Sequence changes in a minibinder against an Actinomycetota phosphatase-domain protein

The target was a tyrosine-specific protein phosphatase domain-containing protein from Actinomycetota. Its site combined a strand and adjoining loop with hydrophobic helical residues, edged by lysine, arginine and glutamine. All structures and binding effects described here came from calculation, not experiment.

Target sequence: MKAKWAEGIEPKNFVWVIKDSLAICERPGGYGEHHRRVRRQEEIIWIRQNEFDVLYSLIAGSHNLHNYEELGMPFRHRPWPAHDQLAQFMEAIFTEIRSAISAGQKVVVHKELVGERVCGLMAAYLLWAGLVPTGPQVTAIAERIFQQRLGPHGRELVEIAIGMEPEQETT

Starting binder, 82 residues: MDLKKLKKQFKKLYKLAKEYYGFNVGSSDKQFDKYEDAFIKLMPDFDFDEEKYKSDPKEAFNIMNYLLLAIDEVKKQDDDDQ

Predicted starting complex, target first:
């Protein structure tokens, strides 16, 4: 029997940030002692079946990356950095995400959990990319989309993005 | 644009915001009418383009911002009435 009936399962706390372009979720299969190998496989299969072009893993460790290769899921590992490197990390990953979306790619980003940091990162992206014009507006929008407060860690990322200026193209 | 047309457009926009972004004010029908009235006051020349909303994330987020401003205005009124 072909794997046609081996259906994927939506990852926990999957959320569209930009409908059909940019999403976030929990680590496929869970994290720590709750991590399940079968659930991980099913959730990666779901991501493939929903035609995501690239998965970004923000987890510091690299020991699970082979699971993406084994299941044919294109991925990039961009581990969450030390605090003093946040602005540099954010500029690099935002540039990559914007380029991918501009090329028509569908992107999913995960960390361990859908918490303050990944939600704040997505809010900061919306501000940095010029999709939402102010920090207060993007915070309010993000908290409605993610159904949780950004908290101090998430608001810090929005504040960092306020200080960033994306490179402007001149003709 | 007349009021009837604006209300029809708001209902369409609200439905799409719920469907595509999970945007939900979690309110009764009376609260919905208050949000609708506040939104129309904020955007009296609103002319909803469904295809642009679906294809242009910047426009979608701009409209979501006005929905949030309408929600905030209604919350201020409810708090003052307490």
């Amino acid at each position: 029997m072909k794997a046609k009936w081996a259906e994927g399962i939506e990852p926990k706390n999957f959320v569209w940030v930009i409908k059909d372009s940019l999403a976030i979720c929990e680590r496929p299969g869970g994290y720590g002692e709750h991590h399940r190998r079968v659930r991980r496989q099913e959730e990666i299969i779901w991501i493939r079946q929903n035609e995501f072009d690239v998965l970004y893993s923000l987890i510091a460790g690299s020991h699970n990356l082979h699971n993406y290769e084994e299941l044919g899921m294109p991925f990039r590992h961009r581990p969450w950095p030390a605090h003093d490197q946040l602005a540099q990390f954010m500029e690099a990953i935002f540039t990559e995400i914007r380029s991918a979306i501009s090329a028509g790619q569908k992107v999913v980003v995960h960390k361990e959990l859908v918490g303050e940091r990944v939600c704040g990162l997505m809010a900061a992206y919306l501000l940095w990319a010029g999709l939402v014009p102010t920090g207060p507006q993007v915070t309010a929008i993000a908290e409605r989309i993610f159904q949780q407060r950004l908290g101090p860690h998430g608001r810090e990322l929005v504040e960092i993005a306020i200080g960033m200026e994306p490179e402007q193209e001149t003709t | 644009m007349d009021l009837k047309k604006l209300k029809k457009q708001f209902k369409k926009l609200y439905k799409l915001a719920k469907e595509y972004y999970g945007f939900n004010v979690g309110s009764s029908d009376k609260q919905f009418d208050k949000y609708e009235d506040a939104f129309i006051k904020l955007m009296p020349d609103f002319d909803f383009d469904e295809e642009k909303y679906k294809s242009d994330p910047k426009e979608a987020f701009n409209i979501m911002n006005y929905l949030l401003l309408a929600i905030d205005e209604v919350k201020k009124q409810d708090d003052d009435d307490q």

Initially, binder Y20 and Y21 lay against target K19, with Y21 also reaching target I18, and the following binder loop met target R144. The binder's fourth helix supplied P57, K58, F61, N65 and L68. Every change below was made in the binder, and each mutant was compared with the best design so far, the incumbent.

The first mutant, F61->L/N65->S/I71->T/K75->P, was predicted to impair binding severely. No reliable binding mode emerged. F61 had packed against target I18, L126, L131, V132 and I141, a greasy patch that leucine may have covered less well. Proline could also have disrupted the helix.

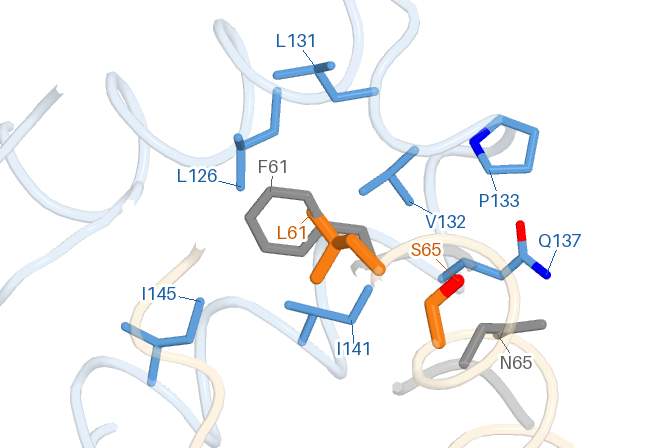
F61->L/N65->S near target L126, L131, V132, Q137 and I141, with old side chains gray, new ones orange and target residues blue. Here and below, any dashes link polar atoms that lie close in one sampled model; the discussion ignores those that don't recur across predictions.

With N24->H/F61->W, predicted affinity fell sharply, and the complex could not be modelled with confidence. Histidine could in principle have kept the backbone hydrogen bond from N24 to target R144, so a poor fit of tryptophan was the likelier cause.

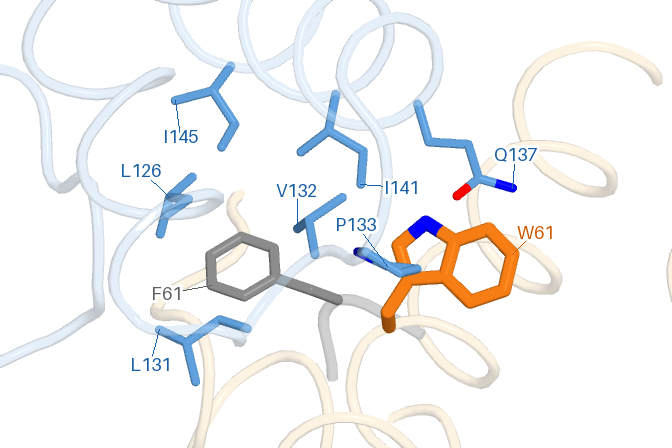
F61->W beside target L126, L131, V132 and I141.

Y21->F/F23->N was predicted to be tolerated. The ring at 21 moved from target I18 and K19 to I145, while N23 gave up packing on R144 and only grazed Q147. New hydrogen bonds from binder Y20 and N24 to the target backbone may have compensated. The starting design remained the incumbent.

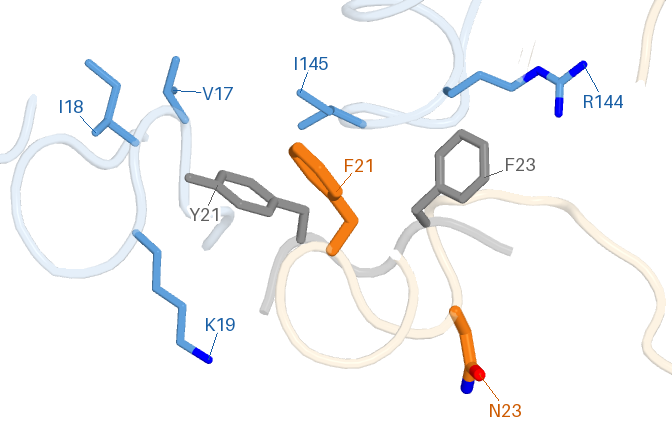
Y21->F/F23->N with target I18, K19, R144 and I145.

Y21->M/P57->F was predicted to be highly damaging and left no dependable pose. Both original residues had rested on target I18, and a flexible chain and a bulky ring may have matched that surface poorly.

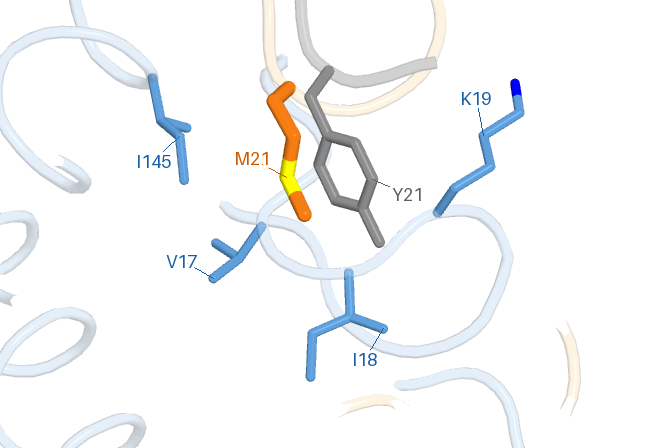
Y21->M near target V17, I18, K19 and I145.

Predicted affinity dropped steeply for P57->D/F61->Y/M64->V/I71->L, whose placement was uncertain. The changes brought a charge to the contact with target I18 and a hydroxyl to the hydrophobic patch, either of which could have been costly to bury.

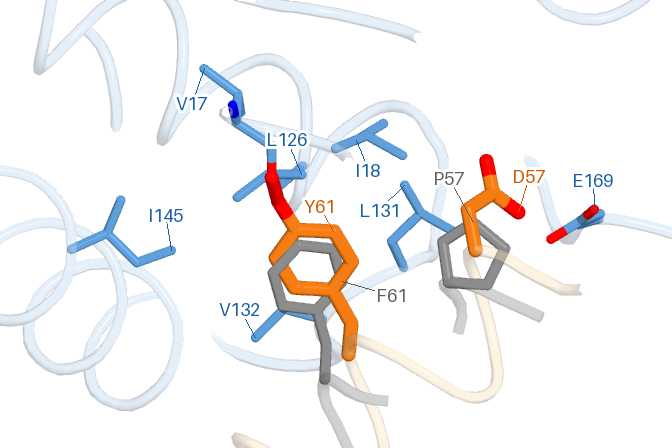
F61->Y/P57->D with target I18, L126, L131 and V132.

P57->M/K58->F/F61->W/L68->V was predicted to weaken binding greatly, with no convincing complex. Three larger side chains faced the surface around target I18 and L131, suggesting that added hydrophobic bulk could not substitute for fit.

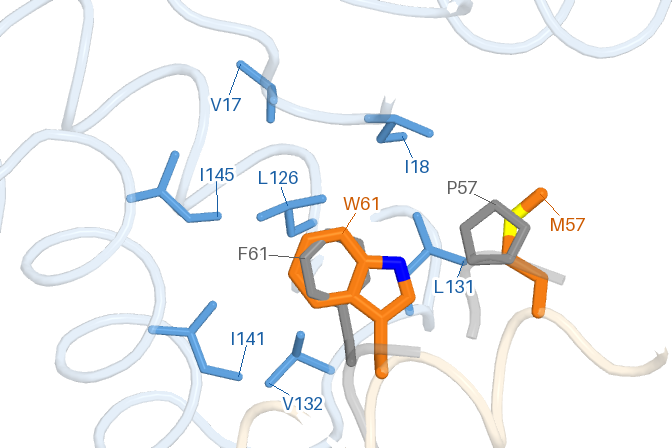
F61->W/P57->M with target I18, L126, L131 and I141.

N24->Q/M43->N was predicted to improve binding and became the incumbent. Q24, in the binder loop, kept the backbone hydrogen bond to target R144 and added packing against Q147, plausibly through its longer side chain. Position 43 had no stable target contact either way, although its contribution was not tested separately.

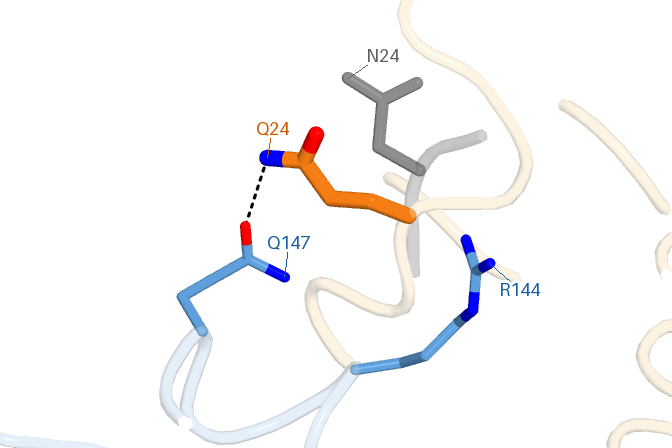
N24->Q beside target R144 and Q147.

For Y20->W/K58->T, predicted affinity fell markedly and no trustworthy pose remained. Y20 had packed on target K19, and K58 on target L131. Threonine may have been too short for the latter contact, or tryptophan awkward at the former.

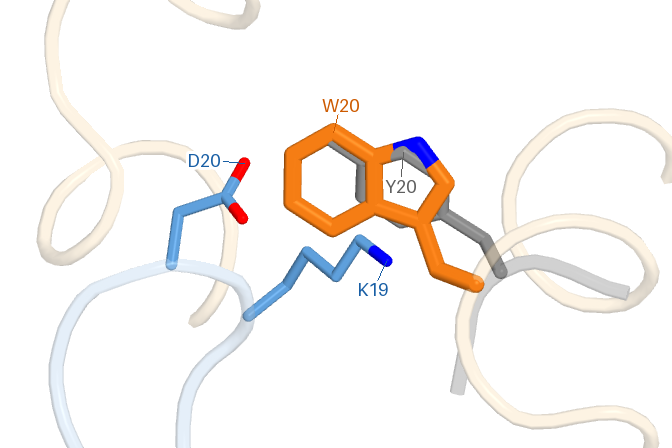
Y20->W beside target K19 and D20.

D37->E/Y53->F/N65->G/L68->V was predicted to be advantageous, and all four changes were carried forward. G65 only brushed target Q137 and I141. V68 kept the contacts with target A140 and I141 but left R144, and binder K58 lost its packing on L131. Meanwhile, binder Y21 reached target I145, the G22 backbone bonded to Q147, and Q24 gained a backbone-to-backbone hydrogen bond with R144. Smaller helix side chains may have let the loop settle closer. Positions 37 and 53 stayed off the interface.

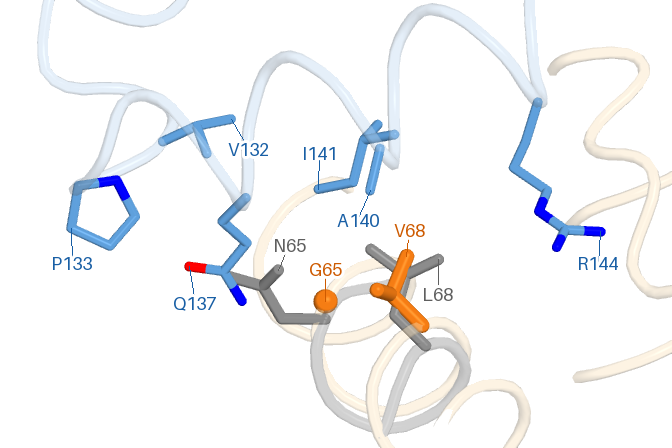
L68->V/N65->G with target Q137, A140, I141 and R144.

Predicted affinity rose with D2->T/Y66->L, which became the incumbent. Neither position contacted the target steadily, before or after. Binder Y21 gained packing on target V17, but the contacts did not explain how these changes acted.

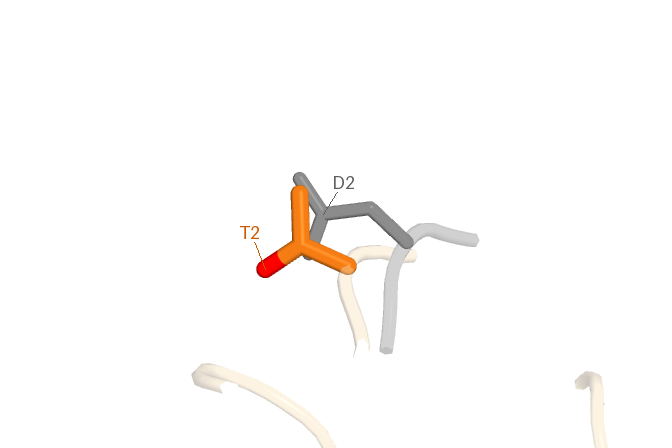
D2->T, with no target residue close enough to be drawn.

F23->M/K58->R/F61->V/M64->W was predicted to damage binding badly and yielded no credible pose. In the incumbent, F23, F61 and M64 all converged on target I141, with M64 also covering I145. Removing two rings and inserting a larger one probably upset this shared packing.

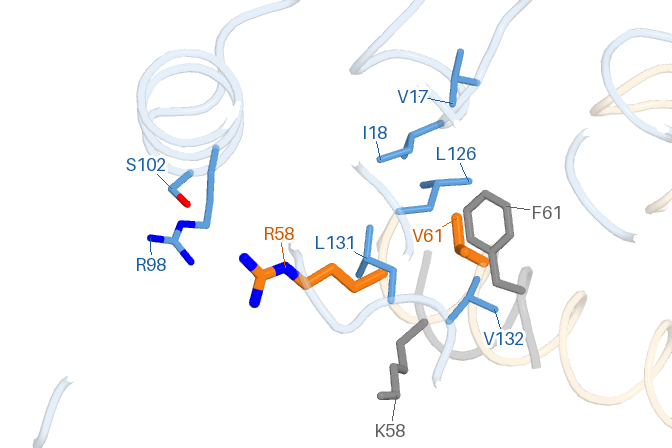
F61->V/K58->R near target I18, L126, L131 and V132.

Y20->N/Y21->H/K58->N/I71->F was predicted to impair binding strongly. Y21 had packed on target V17, I18, K19 and I145 and hydrogen-bonded to the K19 backbone, whereas the smaller, more polar histidine made only glancing contacts. N20 and F71 also loosened on target K19 and R144, respectively. The binder shifted, and its Q24 and V25 lost their backbone bonds to R144.

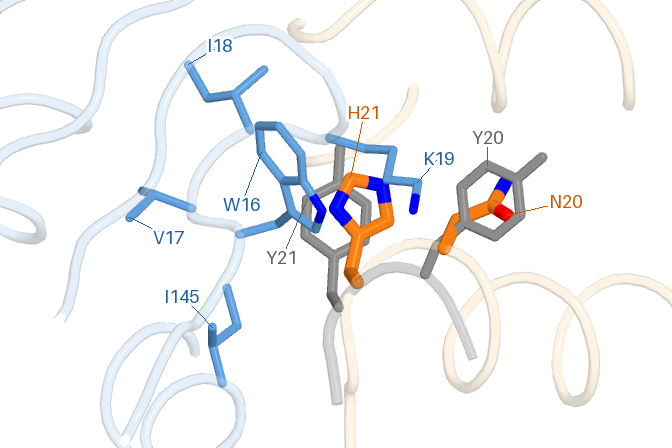
Y21->H/Y20->N with target W16, V17, I18, K19 and I145.

Predicted affinity fell for Y21->V/Q24->R/K58->R/I71->Y. V21 packed on target W16, V17 and I145 but lost I18 and K19. R24 lost the hydrogen bonds to target R144, perhaps through repulsion between the arginines. Y71 still packed on R144, and a new bond from R58 to the target G130 backbone apparently did not offset the losses.

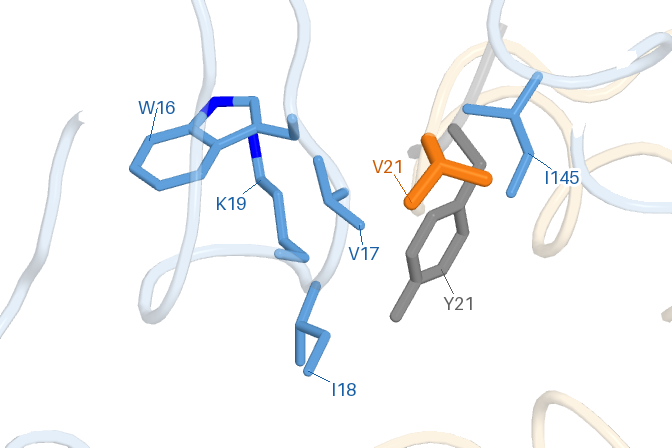
Y21->V with target W16, V17, I18, K19 and I145.

K30->E/L69->E was predicted to be neutral and was not adopted. Neither original residue had engaged the target, and E69 merely skimmed target Q137, consistent with both charges staying largely in solvent.

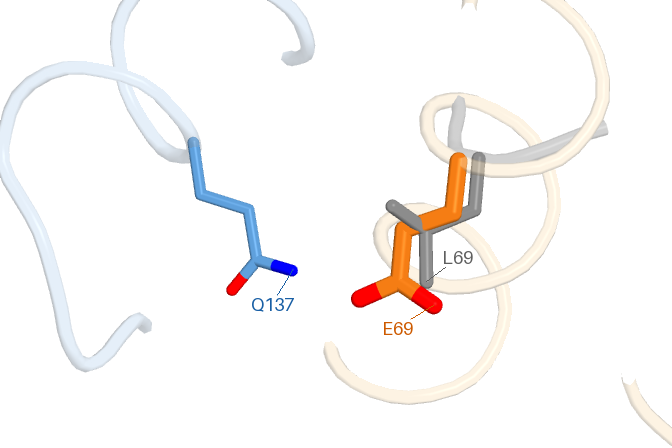
L69->E beside target Q137.

Y21->M/V25->D brought a large fall in predicted affinity. Methionine touched target W16, V17 and I145 only lightly and lacked the tyrosine's bond to the K19 backbone. D25 formed no salt bridge with target R144, and the backbone bonds from binder positions 24 and 25 to that residue disappeared. As with histidine and valine, replacing Y21 coincided with loosening of the loop.

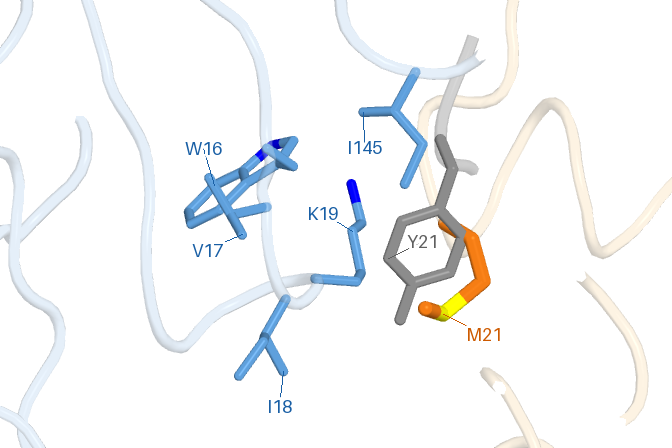
Y21->M with target W16, V17, I18, K19 and I145.

P57->I/G65->A was predicted to be very damaging, and no pose could be assigned confidently. Compact proline may have suited target I18 better than any of its larger or charged replacements. The added methyl group at 65, facing target Q137 and I141, could also have contributed.

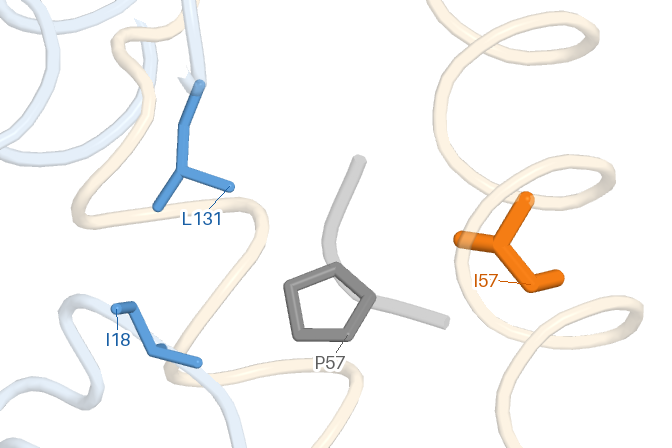
P57->I, laid onto the earlier design's pose, beside target I18 and L131.

Y21->S/F23->Y/F61->Q/K75->H was predicted to impair binding drastically and gave no well-defined complex. Serine removed the ring lying on the target strand, and glutamine offered an amide to the hydrophobic patch. These losses probably outweighed any relief of repulsion between binder K75 and target R144.

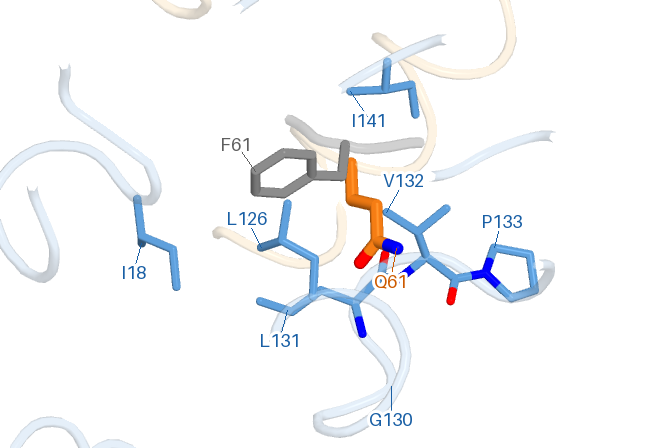
F61->Q, laid onto the earlier design's pose, with target L126, L131, V132 and I141.

K34->A/I71->V left predicted affinity essentially unchanged, and the incumbent stood. Position 34 made no lasting target contact, and valine packed on target R144 as isoleucine had, suggesting that the extra carbon was dispensable.

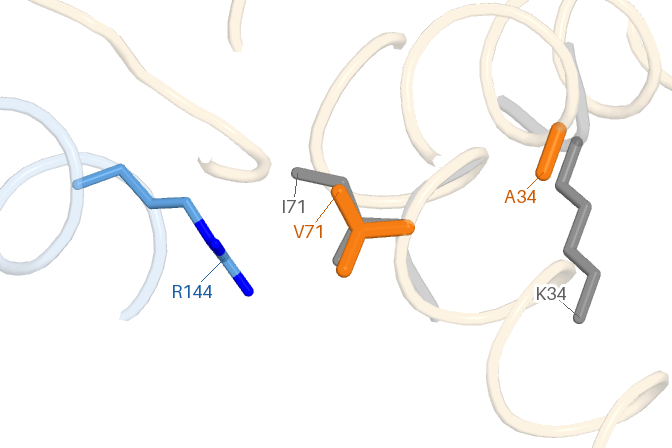
I71->V/K34->A, with target R144.

The best design overall was the tenth mutant, carrying D2->T/N24->Q/D37->E/M43->N/Y53->F/N65->G/Y66->L/L68->V. It was predicted to bind far better than the starting design, through a confidently modelled interface.

Final binder: MTLKKLKKQFKKLYKLAKEYYGFQVGSSDKQFDKYEEAFIKLNPDFDFDEEKFKSDPKEAFNIMGLLVLAIDEVKKQDDDDQ

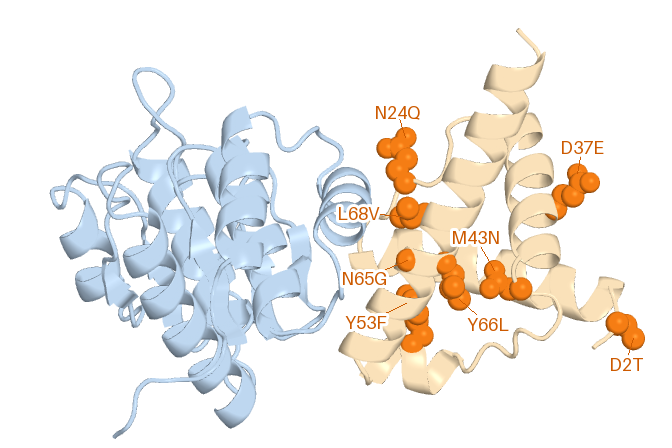
The final complex, with the target pale blue, the binder pale orange and side chains that differ from the start as orange spheres.

For this target, the predictions favored phenylalanine at binder position 61, against target L126, L131, V132 and I141, and proline at 57, against I18. They favored a six-membered aromatic ring at 21, where tyrosine covered target V17 to K19 and I145 and also bonded to the backbone, with Y20 alongside. Binder loop 22 to 25 did best when its backbone bonded to target R144 and Q147, with neutral glutamine at 24. Binder F23 and M64 supplied nonpolar packing on target I141, while small residues at 65 and 68 and a branched aliphatic residue at 71 suited the neighbouring helix surface. The predictions argued against resizing or adding polarity at 57 and 61, small or flexible replacements at 21, and charges at 24 or 25. Because every mutant combined changes, these preferences remained inferences rather than isolated effects.